# Mutating an antibody Fv against Aphis Chromobox protein 3-like

The target was Chromobox protein 3-like from Aphis, possibly a single domain of it: MGNRKKYIFDPHKDPFINGYKCGLRPRAILAVVKIRGSRYCIMKWKGTEDASFVKYTFARDKFPVIVIKFYEQLAIQLQRE

The starting heavy and light chains, each numbered sequentially: VH: EVQLLESGGDLIQPGGSLRLSCAASGVILRNYAMSWVRQAPGKGLEWVSIILLGGHTYYADSVKGRFTISRDNSKNTLYLQMHSLRAEDTAVYYCARHISLAGFTVWGKGTTVTVSS VL: DIVMTQSPSFLSASVGDRVTITCRASQGVGGNLAWYQQKPGKAPKLLIQAVSTLRSGVPSRFSGSGSGTEFTLTISSLQPEDFATYYCQQSEDLPFTFGQGTKVEIK

A model of the two together, with the target as the first chain:
């Protein structure tokens, strides 16, 4: 499998840059937000402290375990509230 | 336990600039989405801005381009930098912690901004 | 943007009355609906999260219900300390929006 990156990962320039397409591996979802009708994951990536938006459907289809872990942690957080 | 304390509200002329601060204790602000919410005298609540986990920001259309939300993690402090202030920006400004599916769980006491000639 | 509309804007009721406040969203808000109580000169306080879940310390006379675009806050037996303005608020879609508020006066 080729591992060449197509883009430099710079979410300060493009908050919607998909780190997976830059060759990064996902670490965790920080939040799921909807912005004017479109649903995004705020994805933390391995190898950097920076996060970027990834479409929710992309994350659900590519990284279902990470999505499940996010909702498990959210449920725990809400019980503490 | 969790406390938010706003400061920096003042009387200022239209077109002026002002920076609001929100100091947090009992919580690490970096771990939460944080918002500014304002309330004009005798009026309802209006959401102004949010800084999300990861540092991304979003603004109400009424303030976009004029206000900047930011966070200094070393000081555990949230800011709202306001430029090109207008009379309609007159309000009490609240700092609030947002938790997904819960809402604004913790509020500060507010700081008053008055924009008047 | 999702517009939140409360009714009534004002109500006056006696201690012991059942009070119902309605909140209508212009689009579905998927359970991301909160209610706040605000007393004069004070910051708002989160009362109900996720449509119907009471915050710790909120008296059981408060309840929330609804789904889709229509939601209600009910106070089953109004008490003198319930004099306040109540707001609904959606966190489903940015920008977040509040209802215009309902002021409850106790006779």
């Amino acid at each position: 499998m080729g591992n060449r990156k197509k883009y430099i990962f710079d979410p300060h320039k493009d908050p919607f840059i998909n780190g997976y397409k830059c060759g990064l591996r996902p670490r965790a979802i920080l939040a799921v937000v909807k912005i004017r009708g479109s649903r995004y994951c705020i994805m933390k990536w391995k190898g950097t402290e920076d996060a970027s938006f990834v479409k929710y459907t992309f994350a659900r289809d590519k990284f279902p375990v990470i999505v499940i872990k996010f909702y498990e942690q959210l449920a725990i957080q809400l019980q503490r509230e | 336990e969790v406390q938010l304390l706003e400061s920096g509200g003042d009387l200022i002329q239209p077109g002026g600039s002002l920076r609001l601060s929100c100091a947090a204790s009992g919580v690490i602000l970096r771990n939460y989405a944080m918002s500014w919410v304002r309330q004009a005298p005798g009026k309802g609540l209006e959401w102004v801005s949010i800084i999300l986990l990861g540092g991304h920001t979003y603004y109400a259309d009424s303030v976009k381009g004029r206000f900047t939300i930011s966070r200094d993690n070393s000081k555990n402090t949230l800011y709202l930098q306001m430029h090109s202030l207008r009379a309609e920006d007159t309000a009490v400004y609240y700092c609030a912690r947002h938790i997904s599916l819960a809402g604004f769980t913790v509020w500060g006491k507010g700081t008053t901004v008055t924009v008047s000639s | 943007d999702i517009v939140m509309t409360q009714s009534p804007s004002f109500l006056s009721a006696s201690v012991g009355d059942r009070v119902t406040i309605t909140c209508r969203a212009s689009q579905g808000v998927g359970g991301n609906l909160a209610w706040y109580q605000q007393k004069p000169g004070k910051a708002p306080k989160l009362l109900i999260q996720a449509v119907s879940t009471l915050r710790s310390g909120v008296p059981s006379r408060f309840s929330g219900s609804g789904s889709g675009t229509e939601f209600t806050l009910t106070i089953s037996s109004l008490q003198p300390e319930d004099f306040a303005t109540y707001y609904c608020q959606q966190s489903e879609d940015l920008p977040f929006t509040f209802g215009q508020g309902t002021k409850v006066e106790i006779k």

Every structure and every effect on binding described here was predicted by computation, and none was measured.

## 1. Heavy Tyr58Lys

Heavy Tyr58Lys, in CDR-H2, scored far below the starting design. The tyrosine had rested against target Ile35 and hydrogen-bonded to target Arg36, whereas the lysine variant could not be placed reliably on the target. Losing the ring and bringing a positive charge near an arginine were both plausible causes. The starting design remained the current lead.

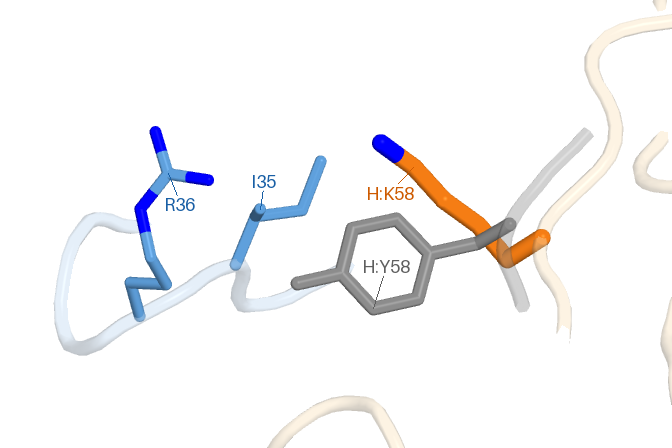
Heavy Tyr58Lys, with the old side chain in gray, the new one in orange, and target Ile35 and Arg36 in blue. These views use one predicted model apiece and draw its polar contacts as dashes; the discussion ignores those that don't recur across predictions.

## 2. Light Gln49Tyr and Asp93Glu

The variant with light Gln49Tyr and Asp93Glu was predicted to bind better and became the current lead, carrying both mutations forward. In the light framework, Gln49 had only grazed target Leu78 and Glu81; the larger tyrosine hydrogen-bonded to the Leu78 backbone and lay against Glu81. In CDR-L3, Glu93 kept the aspartate's contact with target Lys34 and its hydrogen bonds to the backbone of target Arg36 and Gly37, but no longer packed against Arg36.

Elsewhere, heavy His56 gained contact with target Ala51, and heavy Arg30 no longer sat near the like charge of target Lys44. Target Arg36 lost its hydrogen bond to heavy Tyr58 and its salt bridge to heavy Asp61. The tyrosine's reach may have explained the gain, but neither mutation was tested alone.

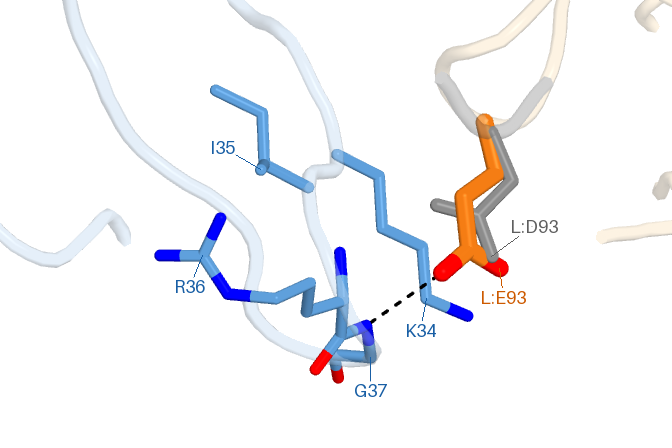
Light Asp93Glu beside target Lys34, Ile35, Arg36 and Gly37.

## 3. Heavy His56Gln

The predicted effect of heavy His56Gln was negative. This CDR-H2 histidine had touched target Ala51 and Phe53; glutamine kept Phe53 and exchanged Ala51 for target Ile42. A flexible, polar amide probably suited this nonpolar patch less well than a flat ring.

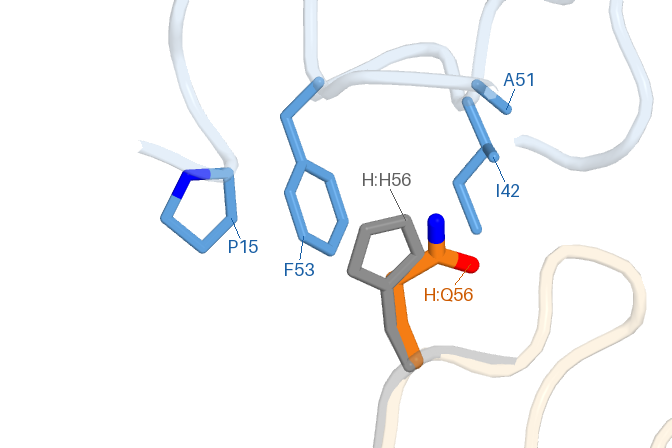
Heavy His56Gln among target Pro15, Ile42, Ala51 and Phe53.

## 4. Heavy Ser100Ala

Heavy Ser100Ala, in CDR-H3, scored about level with the current lead and was not kept. Both side chains sat against target Leu74, suggesting that the serine hydroxyl contributed little.

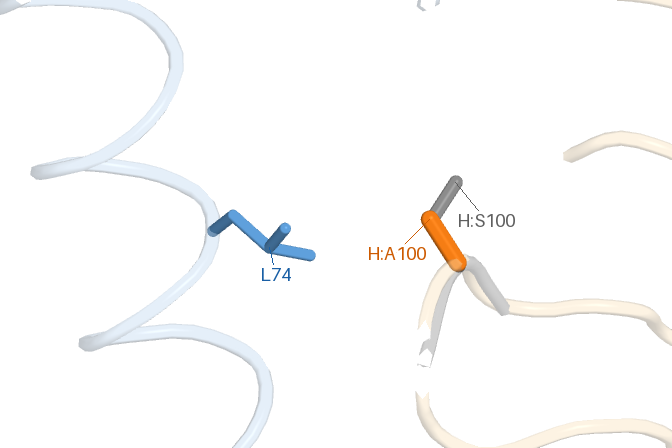
Heavy Ser100Ala next to target Leu74.

## 5. Heavy Tyr32Gln and light Arg55Asn

Together, heavy Tyr32Gln and light Arg55Asn were expected to hurt binding greatly. The CDR-H1 tyrosine had just brushed target Gln77, and glutamine made no consistent contact. In CDR-L2, the arginine's salt bridge to target Glu81 gave way to a marginal touch from the shorter, neutral asparagine. Heavy Thr105 and light Tyr49 also lost their packing against Glu81, and heavy Leu101 lost target Leu78. The missing salt bridge was a likely cause, although the mutations were not separated.

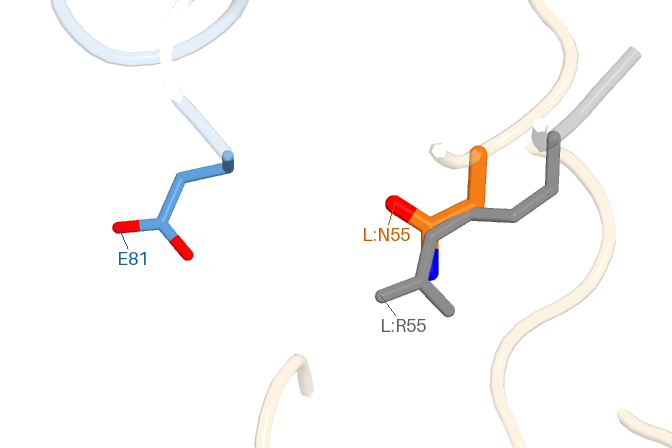
Light Arg55Asn near target Glu81.

## 6. Heavy Thr105Glu and light Glu92Asp

Heavy Thr105Glu with light Glu92Asp scored far below the current lead. The CDR-H3 threonine had contacted target Glu81, while the CDR-L3 glutamate had formed salt bridges with target Lys34 and Arg39. The variant's binding geometry was uncertain. A new acid could have repelled Glu81, and a shortened one could have fallen short of its basic partners, so either mutation might have been responsible.

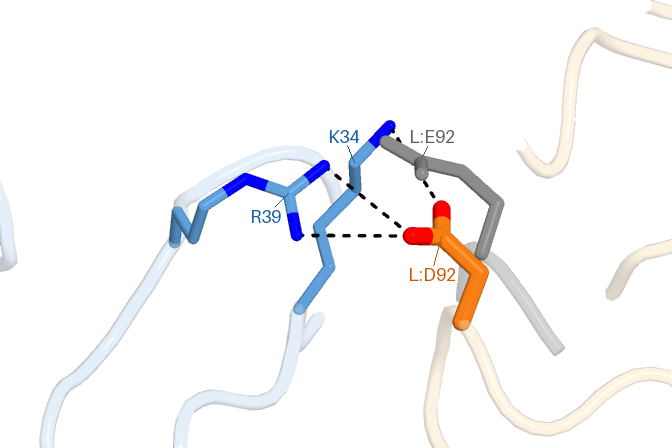
Light Glu92Asp with target Lys34 and Arg39.

## 7. Light Arg55His and Leu94Phe

Combining light Arg55His and Leu94Phe had a strongly negative predicted effect. Light Arg55 had paired with target Glu81, and Leu94 in CDR-L3 had shared a backbone-to-backbone hydrogen bond with target Lys34. No dependable complex emerged for the variant. Histidine, shorter and mostly uncharged, is a poor substitute in a salt bridge, and phenylalanine might have crowded the backbone pairing, but their separate effects were unknown.

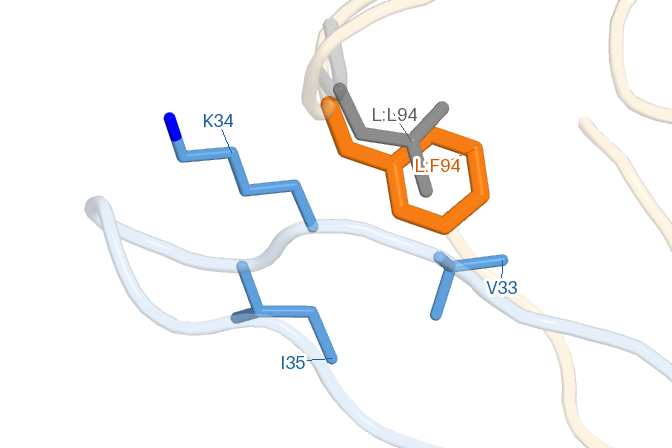
Light Leu94Phe alongside target Val33, Lys34 and Ile35.

## 8. Light Glu92Arg

With light Glu92Arg, the antibody was predicted to bind far worse. The mutation reversed a charge that had complemented target Lys34 and Arg39, and the variant found no convincing position on the target. Attraction had presumably become repulsion.

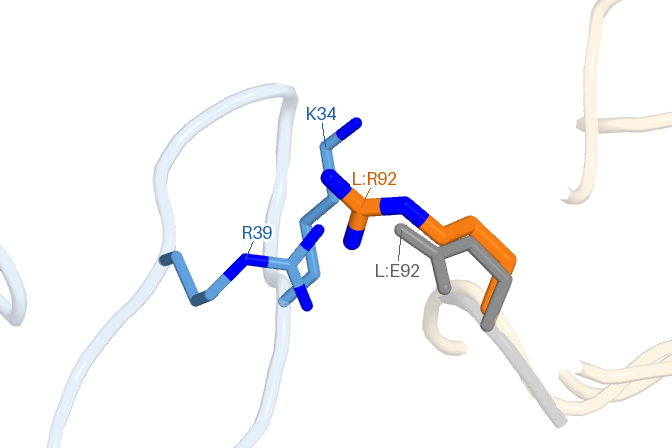
Light Glu92Arg laid onto the earlier design's pose, with target Lys34 and Arg39.

## 9. Heavy Ile99Thr

Heavy Ile99Thr, in CDR-H3, scored far below the current lead. Threonine preserved the contact with target Gln77, while heavy Leu52 gained target Phe53 and heavy His56 gained target Pro15. These contacts did not explain the drop, though the isoleucine's larger nonpolar surface may have mattered.

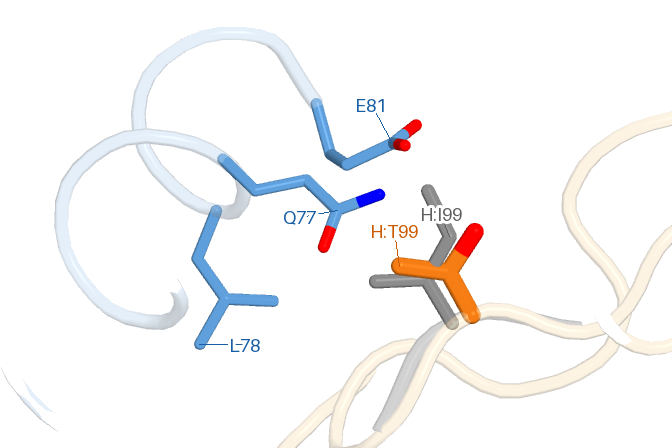
Heavy Ile99Thr beside target Gln77, Leu78 and Glu81.

## 10. Heavy Ser100Arg

A large negative effect was predicted for heavy Ser100Arg. Arginine still touched target Leu74 and also reached target Val32, packing against it and hydrogen-bonding to its backbone. However, its charge lay close to target Arg39. Since alanine had been tolerated here, repulsion or bulk probably outweighed the added contacts.

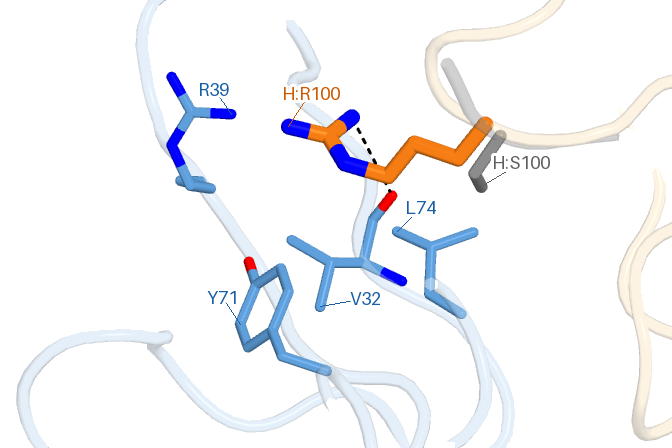
Heavy Ser100Arg among target Val32, Arg39, Tyr71 and Leu74.

## 11. Light Leu94Gln

Light Leu94Gln was expected to hurt binding severely. The backbone hydrogen bond to target Lys34 disappeared, leaving only a faint contact. Heavy Leu52 also lost target Val33, and heavy Tyr58 lost target Ile35. Although glutamine has the same backbone atoms, leucine's shape and nonpolar character may have been needed to hold them in place.

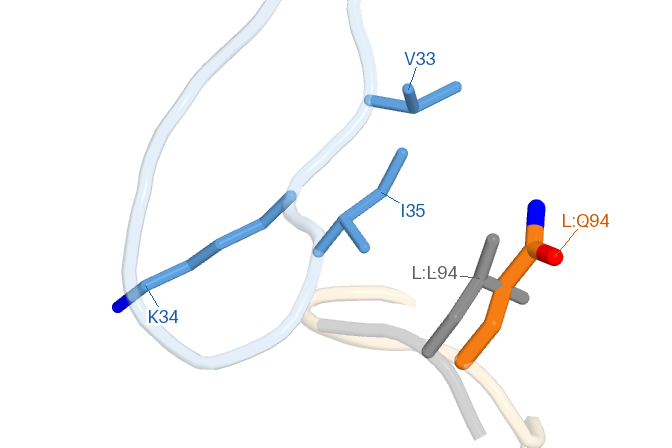
Light Leu94Gln next to target Val33, Lys34 and Ile35.

## 12. Heavy Gly54Arg

The heavy Gly54Arg variant was predicted to bind far worse. This CDR-H2 glycine had scarcely reached target Leu30. Arginine lay against target Leu30, Lys44 and Ala51, bringing its positive charge near the lysine's. Meanwhile, heavy Leu52 lost its packing with target Val33, as did light Tyr49 with target Glu81. Besides any repulsion, adding a side chain may have strained a loop that relied on glycine's backbone freedom.

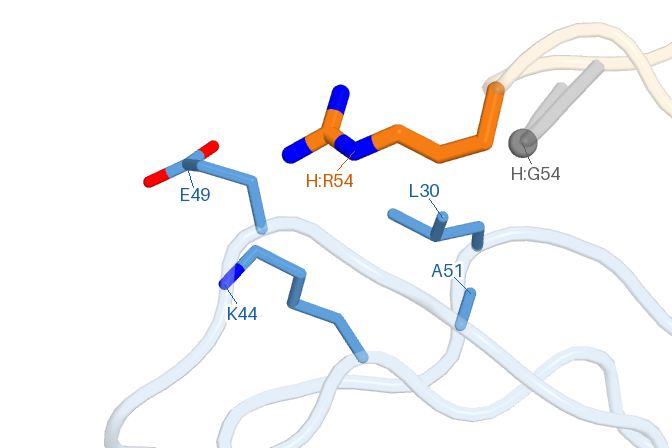
Heavy Gly54Arg with target Leu30, Lys44, Glu49 and Ala51.

## 13. Heavy Leu53Gly and light Ser56Ala

Heavy Leu53Gly plus light Ser56Ala scored below the current lead. Removing the CDR-H2 leucine left little contact with target Leu30, while the CDR-L2 position only skimmed target Glu81 before and after. Heavy Tyr32 gained packing and a hydrogen bond with target Gln77 as heavy Ile99 lost its contact there. Heavy Leu52 traded target Val33 for Phe53, and heavy His56 lost target Ala51. Uncovering Leu30 was a plausible cause, but neither mutation was isolated.

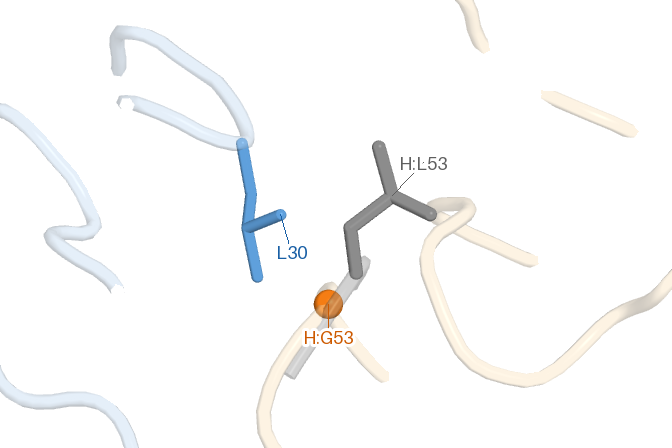
Heavy Leu53Gly near target Leu30.

## 14. Heavy Ile99Tyr

For heavy Ile99Tyr, the predicted effect was strongly negative. Isoleucine had rested on target Gln77, but the tyrosine variant's placement was too uncertain to assign contacts. With both a smaller polar residue and a larger aromatic one faring badly, the site appeared to prefer a medium-sized aliphatic side chain.

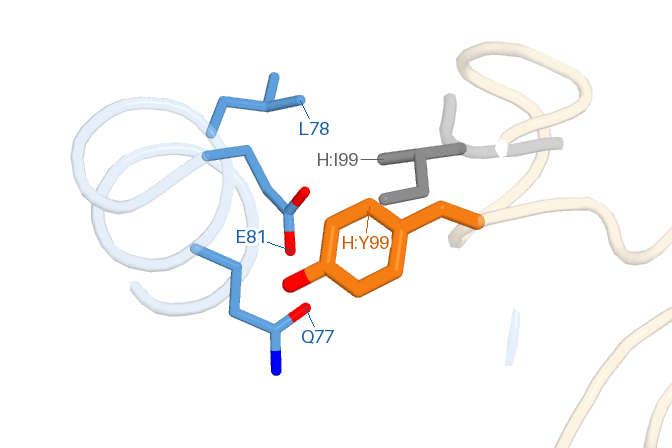
Heavy Ile99Tyr alongside target Gln77, Leu78 and Glu81.

## 15. Heavy Gly54Phe

Heavy Gly54Phe scored far below the current lead. Where glycine had hardly met target Leu30, the ring contacted target Leu30, Lys44, Glu49 and Ala51. Heavy Leu52 again lost target Val33, this time gaining target Phe53, and light Leu94 picked up Val33. Because phenylalanine is uncharged, bulk or backbone strain offered a better shared explanation for the two Gly54 variants than repulsion did.

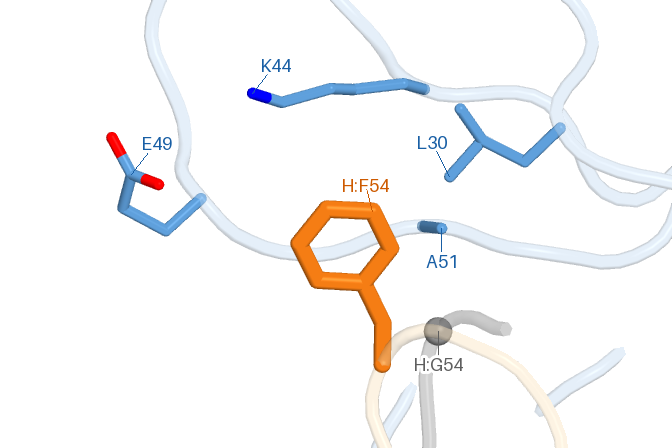
Heavy Gly54Phe among target Leu30, Lys44, Glu49 and Ala51.

## 16. Heavy Leu53Val

The predicted effect of heavy Leu53Val was roughly neutral, and leucine was retained. Valine maintained the contact with target Leu30, so a smaller branched, nonpolar side chain seemed sufficient.

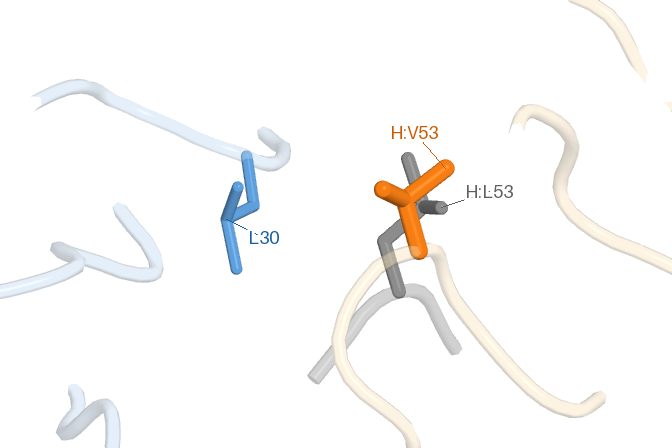
Heavy Leu53Val beside target Leu30.

## 17. Heavy Leu53Val and light Glu93Val

The variant pairing heavy Leu53Val with light Glu93Val was predicted to bind far worse, and its modelled complex was unreliable. Since Leu53Val alone had been neutral, the result pointed to Glu93Val. Both aspartate and glutamate at that position had hydrogen-bonded to the backbone of target Arg36 and Gly37, which valine's side chain cannot do.

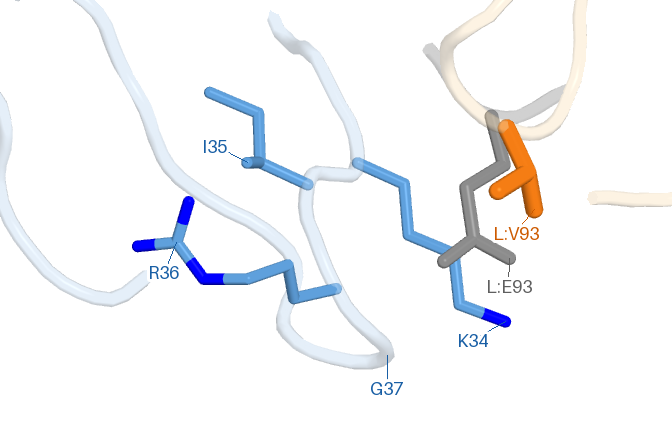
Light Glu93Val laid onto the earlier design's pose, with target Lys34, Ile35, Arg36 and Gly37.

## 18. Heavy His56Phe

Heavy His56Phe scored above the current lead and was kept. Phenylalanine retained the histidine's contacts with target Ala51 and Phe53 and added target Pro15 and Ile42. Taken with the poorer result for glutamine, this suggested that a nonpolar aromatic ring suited this hydrophobic patch.

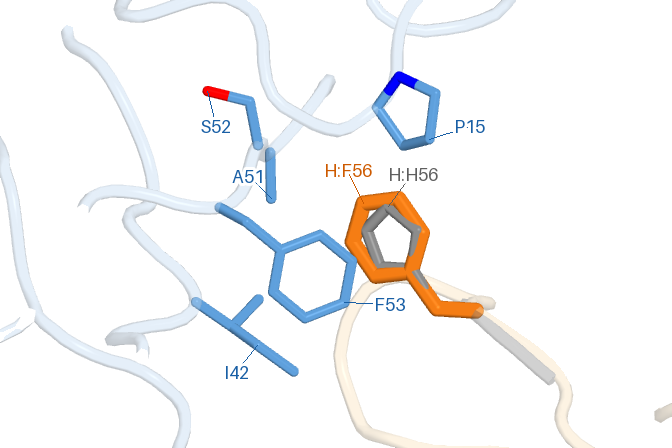
Heavy His56Phe with target Pro15, Ile42, Ala51, Ser52 and Phe53.

## The final design and what the predictions favored

The best design carried light Gln49Tyr, light Asp93Glu and heavy His56Phe. It was predicted to bind far better than the start, with a confidently modelled interface.

Its sequence: VH: EVQLLESGGDLIQPGGSLRLSCAASGVILRNYAMSWVRQAPGKGLEWVSIILLGGFTYYADSVKGRFTISRDNSKNTLYLQMHSLRAEDTAVYYCARHISLAGFTVWGKGTTVTVSS VL: DIVMTQSPSFLSASVGDRVTITCRASQGVGGNLAWYQQKPGKAPKLLIYAVSTLRSGVPSRFSGSGSGTEFTLTISSLQPEDFATYYCQQSEELPFTFGQGTKVEIK

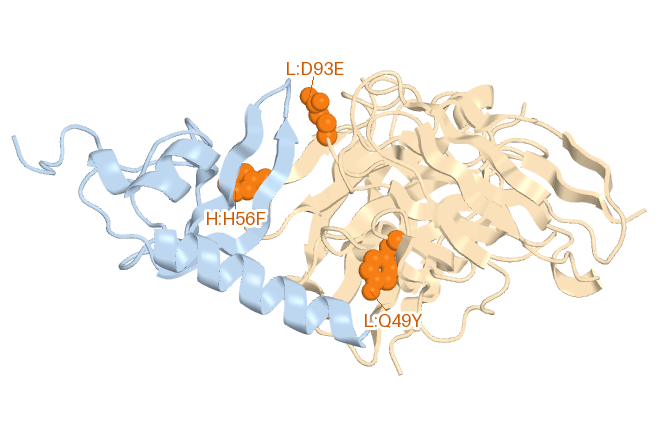
The final complex, with the target in pale blue, the antibody in pale orange and the mutated side chains as orange spheres.

Against the target's nonpolar strand residues, the predictions favored a hydrophobic CDR-H2. Heavy Phe56 covered the patch around target Ile42 and Phe53, heavy Leu52 met target Val33 and Ile42, and heavy Tyr58 met target Ile35. Either leucine or valine served at heavy position 53, opposite target Leu30.

Along the basic stretch from target Lys34 to Arg39, they favored acidic light Glu92 and Glu93, with light Leu94 pairing backbone to backbone. From target Leu74 to Leu78, the preferred arrangement had aliphatic heavy Ile99 and Leu101 flanking a small serine or alanine. Target Glu81 formed salt bridges with heavy Arg97 and light Arg55, with light Tyr49, light Ser56 and heavy Thr105 alongside. Heavy Leu52, Arg97 and Leu101 were never mutated, so their roles rested on modelled contacts alone.

The predictions disfavored new positive charges near target Lys34, Arg36, Arg39 or Lys44, polar replacements for heavy Ile99 or light Leu94, and large side chains in place of heavy Gly54, even when those added contacts.